Engineer: The target is an HPt domain-containing protein from Carboxylicivirga, possibly just one domain of it: MDVKNIFIKETSDNLAVLEQELVALVQPSKRALEIVIRTMHNIKGTAPMVGYNTLPIIAQPIEKAYNKALSSGEDIDHTMVDKTIHAVSILKDLLISEEAHTPQTKEEQKVLVDYFNSING

The starting binder is a nanobody: QVQLQESGGGLVQAGGSLRLSCAASGNIFDLYRMGWYRQAPGKEREFVAAILTTGSTFYADSVKGRFTISRDNAKNTVYLQMNSLKPEDTAVYYCASRLLSYWGQGTQVTVSS

Backbone model:
Amino acid sequence: MDVKNIFIKETSDNLAVLEQELVALVQPSKRALEIVIRTMHNIKGTAPMVGYNTLPIIAQPIEKAYNKALSSGEDIDHTMVDKTIHAVSILKDLLISEEAHTPQTKEEQKVLVDYFNSING
Amino acid sequence: QVQLQESGGGLVQAGGSLRLSCAASGNIFDLYRMGWYRQAPGKEREFVAAILTTGSTFYADSVKGRFTISRDNAKNTVYLQMNSLKPEDTAVYYCASRLLSYWGQGTQVTVSS
């Protein structure tokens, strides 16, 4: 299995675990925030090495927003977690094929990225 | 804003079935993830099931194989089919969106032994 296929499998597995953790939350937790940060950090750092240039565009603002929330000690924002779940679904689709984006999915990505950027200032 | 209304609760004997409905209004981003939570007297709220607009479903271990969540995206309605009900399923069931930012008023489910 080549390096790109290993990346796809491992990242798909990590995103599935993250999705399960976030969707089932009753309350957001510090543990959940740390899983988001680690997952997005790894995507941001490794995706370009195997030719995925769109994934970091989504992952970077999410990682930044969660690091800000963790360091500030403020209550976890339920809206932010919900938008992260939506972004994870988009990341999973893009991981299979960047050409799988539809016009609606591209618009959803834009709205989500803009949301996280507004949090980040 | 998001509005949520649950229906379909009631009293049922153990082993029976009920189907809950949740009529929702809101935009696609606020209704992307919809779910059911429940709270028994004196207990904390617990996750039951969730469904995404993509059709992906998620269940608490205690209800897997007995409960089925589904949604009609055109109607913004989510359903919870509850089969093989047990007295432990007795609770107020809440429809929620945006990870518990919005809740319905709840519908009582009571399972008699």
């Amino acid at each position: 299995m080549d390096v790109k296929n290993i990346f796809i499998k491992e990242t798909s597995d990590n995103l599935a675990v993250l999705e399960q953790e976030l969707v089932a939350l009753v309350q957001p937790s510090k543990r959940a925030l740390e899983i988001v940060i680690r997952t997005m950090h790894n995507i941001k750092g490794t995706a370009p090495m195997v030719g995925y240039n769109t994934l970091p565009i989504i992952a970077q603002p999410i990682e930044k927003a969660y690091n800000k929330a963790l360091s500030s000690g403020e209550d976890i924002d339920h809206t932010m977690v919900d938008k992260t779940i939506h972004a994870v679904s988009i990341l999973k689709d893009l991981l299979i094929s960047e050409e799988a984006h539809t016009p609606q999915t591209k618009e959803e990505q834009k709205v989500l990225v803009d949301y996280f950027n507004s949090i980040n200032g | 804003q998001v509005q949520l209304q649950e229906s379909g609760g009631g009293l049922v004997q153990a082993g029976g079935s009920l189907r809950l409905s949740c009529a929702a209004s809101g935009n696609i981003f606020d209704l992307y993830r919809m779910g059911w939570y429940r709270q028994a007297p004196g207990k904390e709220r617990e996750f039951v099931a969730a469904i995404l607009t993509t059709g992906s479903t998620f269940y608490a271990d205690s209800v897997k194989g007995r409960f089925t969540i589904s949604r009609d995206n055109a109607k913004n309605t989510v359903y919870l089919q509850m089969n093989s009900l047990k007295p432990e399923d007795t609770a107020v069931y809440y429809c929620a969106s945006r990870l518990l930012s919005y809740w319905g008023q709840g519908t009582q489910v009571t399972v008699s032994s």

How does it sit?

Analyst: The model cannot place it on the target with confidence. All the structures and binding changes here are computational predictions, not observations. Residues are numbered sequentially along each chain, without an antibody numbering scheme.

Engineer: The first trial is F58->V, in the binder's CDR2. What happens?

Analyst: It gives a predicted loss against the start. An aromatic ring becomes a small branched side chain, but neither version has a reliable pose, so contacts cannot explain the result.

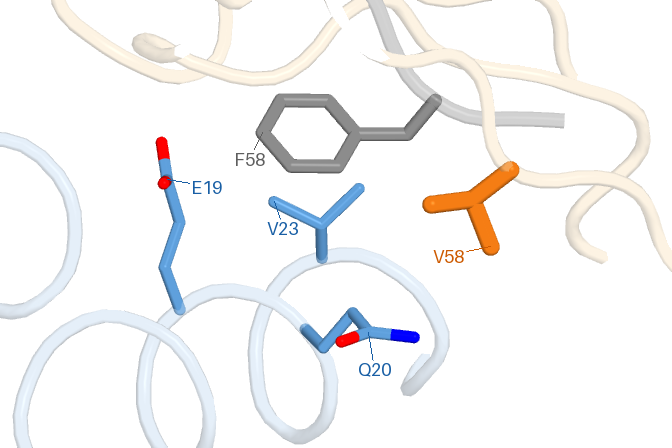
F58->V near target E19, Q20 and V23, with the old side chain gray, the new one orange and target residues blue. Each close-up shows one of several predicted models, with close polar atoms joined by dashes; some don't hold up in repeat predictions, and the text doesn't count them.

Engineer: What about A50->G, also in CDR2?

Analyst: That underperforms in silico. Glycine removes a methyl group and loosens the backbone, but with the pose still uncertain, the cause is unclear. The start remains the incumbent, the best design so far.

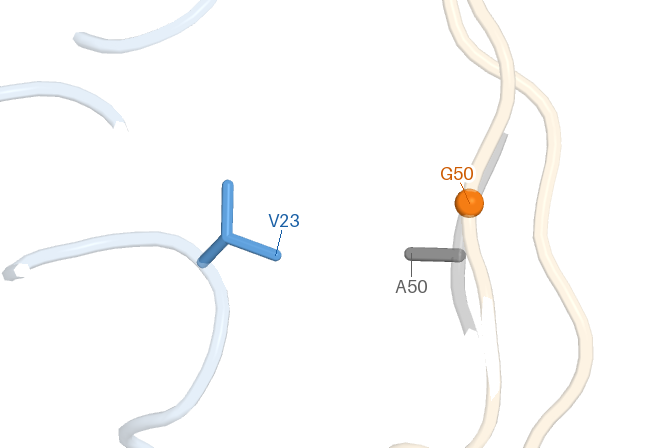
A50->G, with target V23.

Engineer: And F29->L with Y32->T, in CDR1?

Analyst: The predicted effect is negative. Both positions give up aromatic rings, yet there is no dependable pose to interpret and no way to separate the edits.

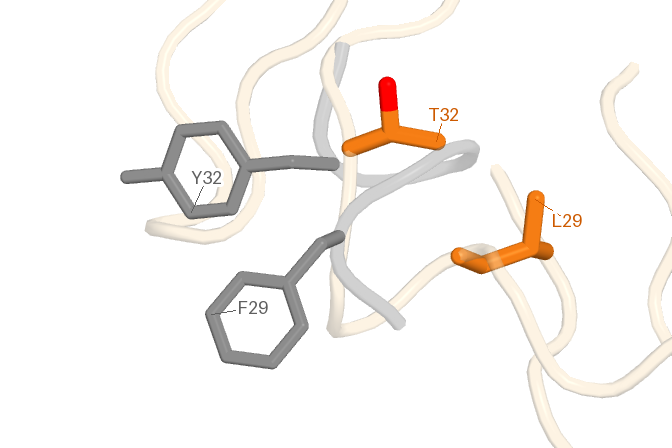
F29->L and Y32->T, with the old binder laid onto the new pose and no target residue close enough to draw.

Engineer: Next is F29->D with R33->L, again in CDR1.

Analyst: This is a predicted gain, and the pair enters the incumbent. A defined pose appears, with binder L33 resting against target V23 and I85, while D29 makes no consistent contact. Leucine plausibly suits those hydrophobic helix residues better than a charged arginine does, although either edit could contribute.

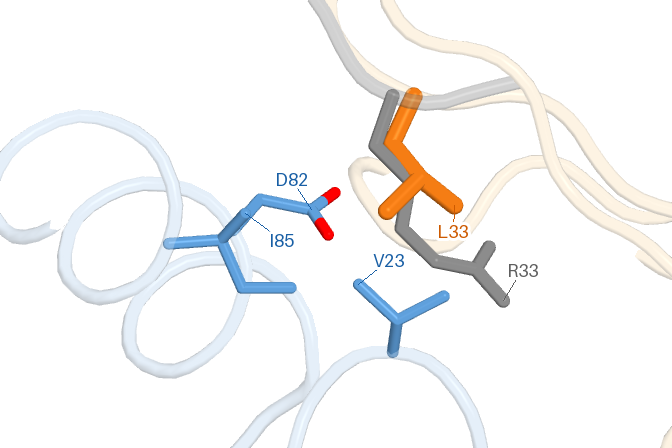
R33->L, with target V23, D82 and I85.

Engineer: How about T53->K in CDR2, with R98->G, L99->A and S101->E in CDR3?

Analyst: Predicted binding is essentially unchanged, so the incumbent stays. Binder position 53 makes no lasting contact either way. R98 skims a broad stretch of the target, whereas G98 only brushes H78 and D82. L99 lies against target D82 and hydrogen-bonds through its backbone to T79 and D82; A99 bonds to H78 instead and sits against V81 and D82.

Binder E101 turns a light touch on target H78 into packing and bonds to T79, and the backbone of L33 gains a bond to D82. Benefits and costs may cancel.

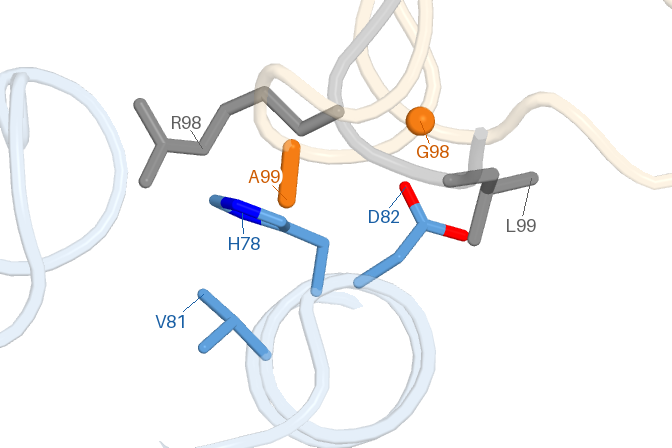
L99->A and R98->G near target H78, V81 and D82, with the old binder laid onto the new pose.

Engineer: What does F58->E do?

Analyst: It is predicted to destabilize the complex severely. In the incumbent, binder F58 lies against target E19 and V23; with glutamate, the pose becomes unreliable. The edit probably sacrifices nonpolar cover for V23 while putting a negative charge beside E19. The earlier loss with valine suggests that the ring matters as well as the charge.

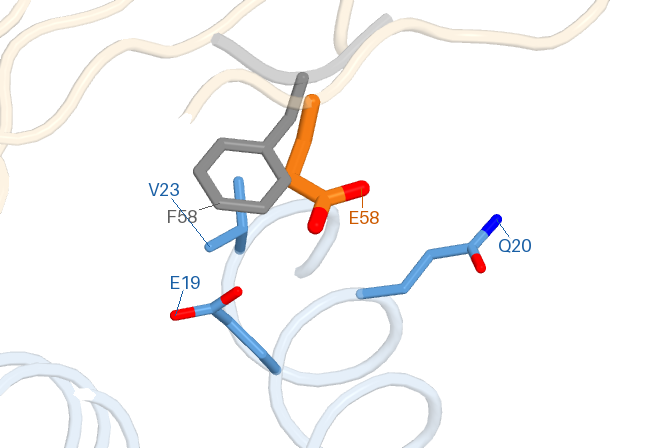
F58->E, with target E19, Q20 and V23.

Engineer: And S101->G, in CDR3?

Analyst: The predicted effect is neutral, and the edit is not kept. Binder S101 only grazes target H78, and glycine makes no regular contact, so there seems to be little to lose.

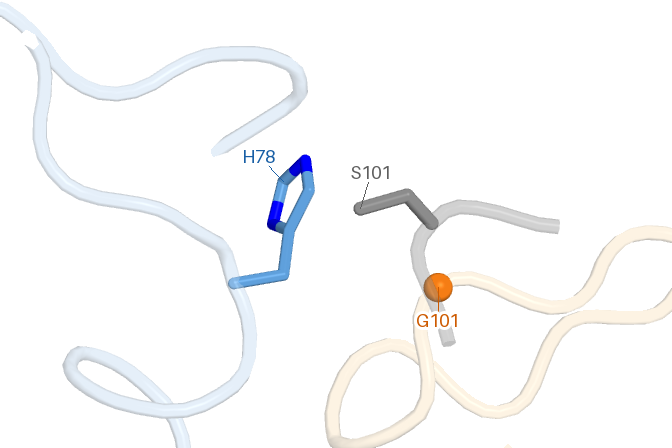
S101->G, with target H78.

Engineer: Now take L33->A, L52->I, L99->F and S101->D, spread over all three CDRs.

Analyst: Together they bring a large predicted loss, and the model can no longer place the binder reliably. In the incumbent, L33 covers target V23 and I85, L52 brushes E19 and I85, L99 sits against D82 with backbone bonds to it and T79, and S101 grazes H78. Shrinking L33 could leave a hydrophobic gap, and the bulkier F99 may fit poorly, but no single edit can be blamed.

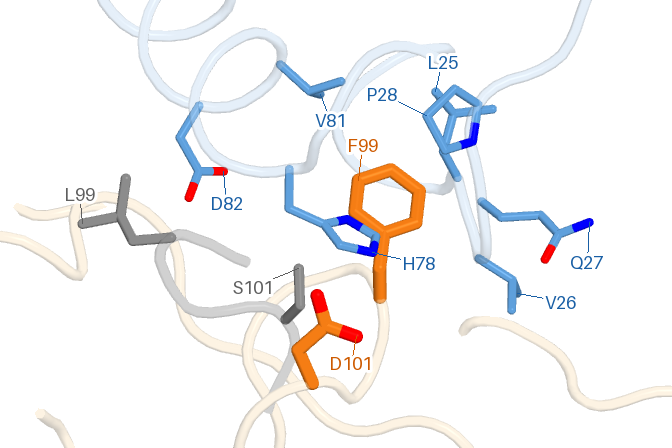
L99->F and S101->D near target L25 to P28, H78, V81 and D82, with the variant laid onto the earlier design's pose.

Engineer: What about R98->S alone, in CDR3?

Analyst: It outperforms the incumbent in silico by a wide margin and replaces it. Arginine makes only glancing contacts with target L22, V23, L25, H78, T79, V81 and D82. Serine instead hydrogen-bonds to the backbone of H78. CDR1 engages too: binder D30 meets and bonds to target T79, and the backbone of Y32 bonds to D82. A small polar residue probably lets the loops settle closer than the long arginine allows.

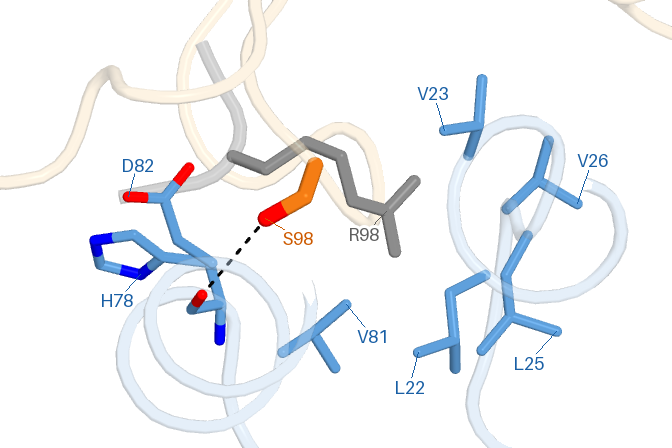
R98->S, with target L22, V23, L25, V26, H78, V81 and D82.

Engineer: Then Y32->F in CDR1 with S98->G in CDR3?

Analyst: The predicted effect is strongly negative. Binder F32 keeps tyrosine's backbone bond to target D82 and its packing against I85, H86 and S89, but loses the hydrogen bond to S89. G98 loses serine's bond to H78 and merely skims H78 and V81. Binder L99 also gives up a backbone bond with target L25 and contact with D77. Both edits remove a hydroxyl, and this trial cannot say which matters more.

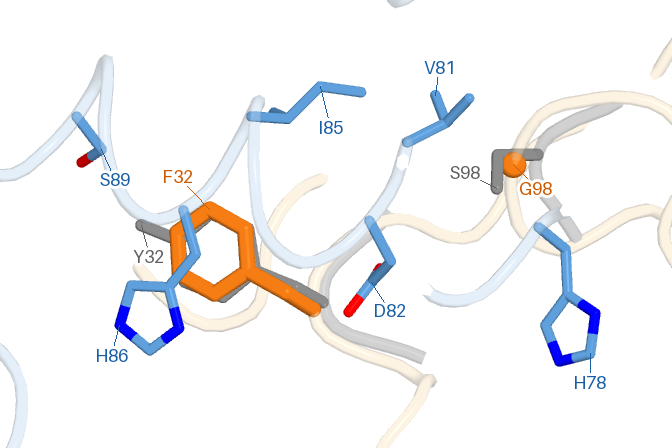
Y32->F and S98->G, with target H78, V81, D82, I85, H86 and S89.

Engineer: How do L31->F and M34->T in CDR1 fare with L100->P and S101->E in CDR3?

Analyst: They are predicted to stabilize the complex, and all four are carried forward. Their own contacts explain little. Binder position 31 still just brushes target D82, and 34 still has no regular partner. P100 trades leucine's packing against V26 for a light touch on H78, and E101 meets H78 more lightly than serine does.

Nearby, binder S98 switches its bonding from the backbone of target H78 to D82, including that residue's backbone. L99 reaches I76, while D30 leaves T79. Proline may hold CDR3 in a useful shape, but the credit belongs to the set.

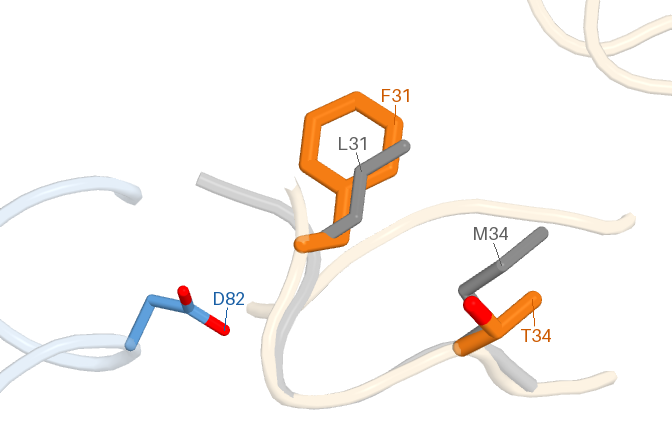
L31->F and M34->T, with target D82.

Engineer: What if that proline changes, P100->N?

Analyst: The result is a large predicted loss. Both residues only graze target H78, but binder S98 loses its bond to the backbone of D82, and L99 loses contact with D77. Proline restricts the backbone, so I infer that it works by positioning its neighbors.

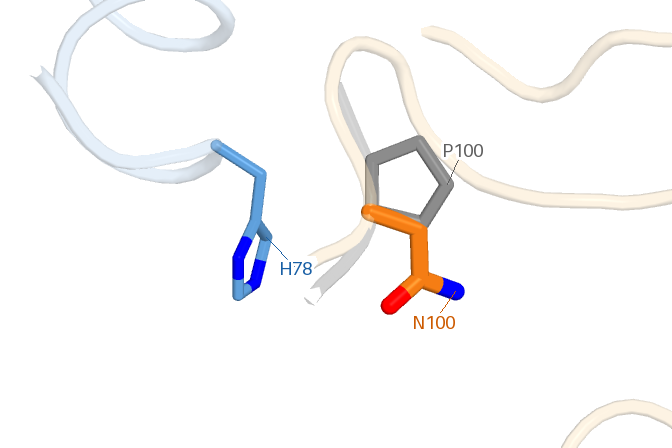
P100->N, with target H78.

Engineer: And S98->G on its own?

Analyst: It underperforms the incumbent in silico. Serine's hydrogen bonds to target D82 give way to faint contact with H78 and D82. Binder L99 gains a backbone bond to H78 but leaves Q27, while L33 leaves I85 and framework Y37 leaves V26. Alongside the arginine result, this suggests that position 98 needs both small size and a hydrogen-bonding group.

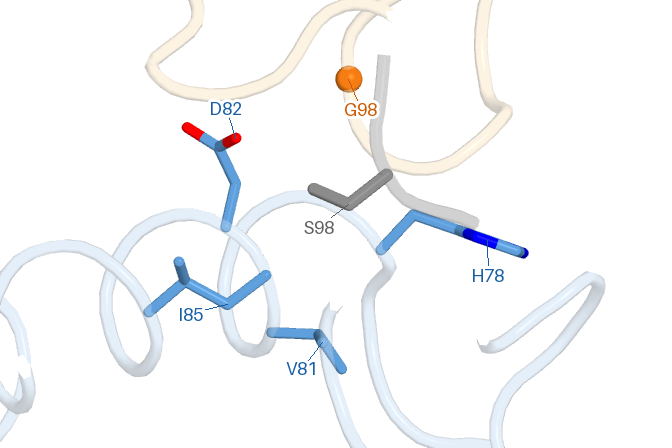
S98->G, with target H78, V81, D82 and I85.

Engineer: Consider Y32->F in CDR1, F58->H in CDR2, and L99->Y with P100->F in CDR3.

Analyst: That combination is predicted to destabilize the complex substantially, despite some new contacts. Binder H58 retains the packing against target E19 and V23 and adds a hydrogen bond to E19, which L52 now also meets. F100 goes beyond proline's light touch to lie against L25, V26 and H78. Y99 bonds to the backbone of L25 and, through its own backbone, to H78.

However, Y99 loses leucine's contacts with target Q27, I76 and D77. Binder F32 keeps its packing but lacks the bonds to D82 and S89, S98 stops bonding to D82, and Y37 leaves V26. The bulkier CDR3 may displace the surrounding contacts, though the edits cannot be separated.

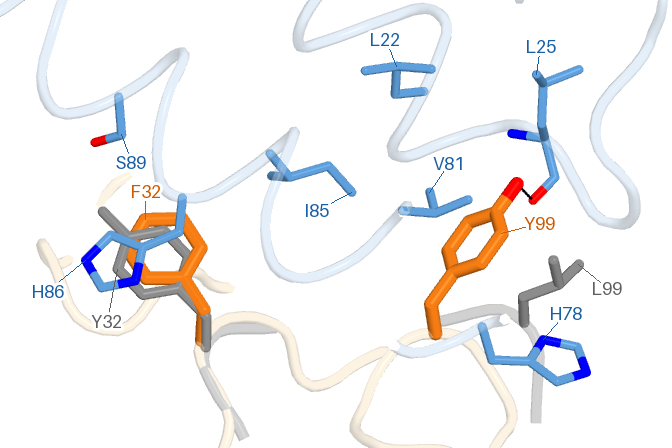
L99->Y and Y32->F near target L22, L25, H78, V81, I85, H86 and S89, with the old binder laid onto the new pose.

Engineer: What about F31->I with Y32->F, both in CDR1?

Analyst: A predicted gain makes this the new incumbent. Binder I31 still brushes target D82 and now H78 too. F32 loses the bond to S89 but holds the backbone bond to D82 and the packing against I85, H86 and S89. Binder E101 now lies against H78 and bonds to its backbone, while L33 leaves I85 and S98 loses its bond to the backbone of D82.

Neither edit is isolated, but the tyrosine hydroxyl appears dispensable here. The earlier losses involving F32 may therefore owe more to the accompanying edits.

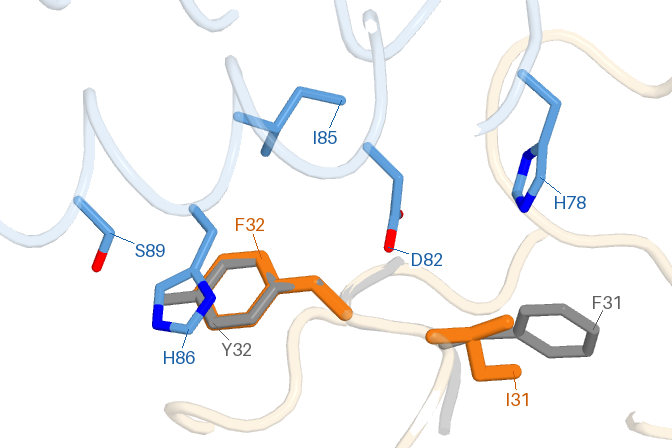
Y32->F and F31->I, with target H78, D82, I85, H86 and S89.

Engineer: How does L99->R do, in CDR3?

Analyst: It underperforms heavily in silico. Leucine nestles among target L25, Q27, P28, I76, D77, H78 and V81, whereas arginine only grazes T79. Binder S98 also loses a backbone bond to H78. Despite D77, much of this patch is nonpolar, and it probably accommodates a long, charged side chain poorly.

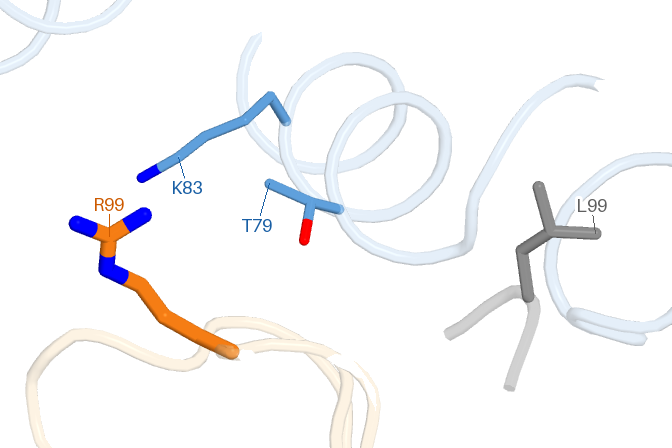
L99->R near target T79 and K83, with the old binder laid onto the new pose.

Engineer: And F32->I, in CDR1?

Analyst: The predicted effect is sharply negative. Isoleucine sits against target D82 but loses phenylalanine's backbone bond to it and the packing against I85, H86 and S89. Binder L33 loses its own backbone bond to D82, and L99 leaves I76 and D77. New bonds from binder Y37 to the backbone of V23 and from E101 to H78 do not compensate. Hydrophobicity alone seems insufficient where a flat ring can span the helix surface.

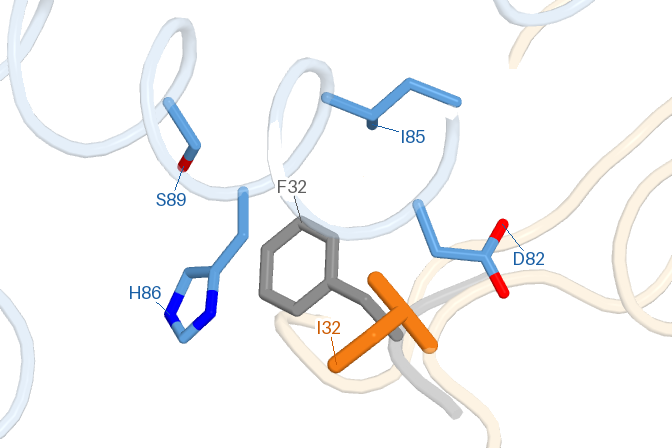
F32->I, with target D82, I85, H86 and S89.

Engineer: Which design comes out best overall?

Analyst: The incumbent carrying F29->D, L31->I, Y32->F, R33->L, M34->T, R98->S, L100->P and S101->E. It shows a large predicted gain over the start and has a confidently modelled interface: QVQLQESGGGLVQAGGSLRLSCAASGNIDDIFLTGWYRQAPGKEREFVAAILTTGSTFYADSVKGRFTISRDNAKNTVYLQMNSLKPEDTAVYYCASSLPEYWGQGTQVTVSS

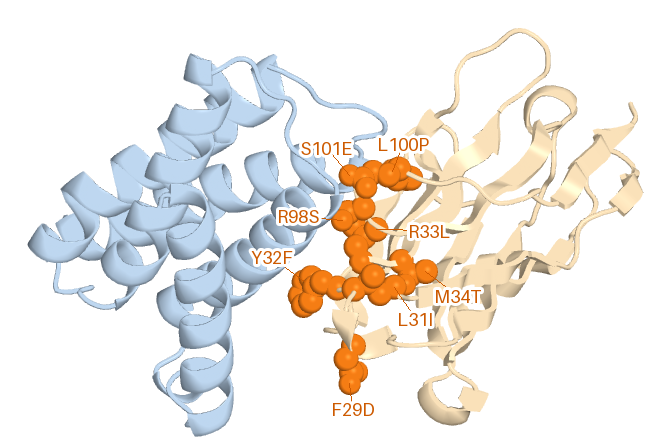
The whole final complex, with the target pale blue, the binder pale orange and side chains that differ from the start as orange spheres.

Engineer: So what does this target want from a binder?

Analyst: The predictions favor nonpolar cover for two helices and their adjoining loops, held by hydrogen bonds to target H78 and D82. On the binder, that means an aromatic ring at 32 over target I85, H86 and S89, leucine at 33 against V23, and backbone bonds from both to D82. Binder F58 covers target E19 and V23. Support comes from L52 against I85 and from the framework, with Y37 against V26 and F47 against V23 and A24.

In CDR3, they favor a small serine at 98 bonding to target D82, leucine at 99 between the loops around L25 and I76, and proline at 100, probably for shape. Binder E101 bonds to the backbone of H78 but lies near the like-charged D77, and its individual value is untested.

The predictions disfavor isoleucine at 32, valine or glutamate at 58, arginine or glycine at 98, arginine at 99 and asparagine at 100. Aromatic residues at 99 appear only in losing combinations, so they call for caution too.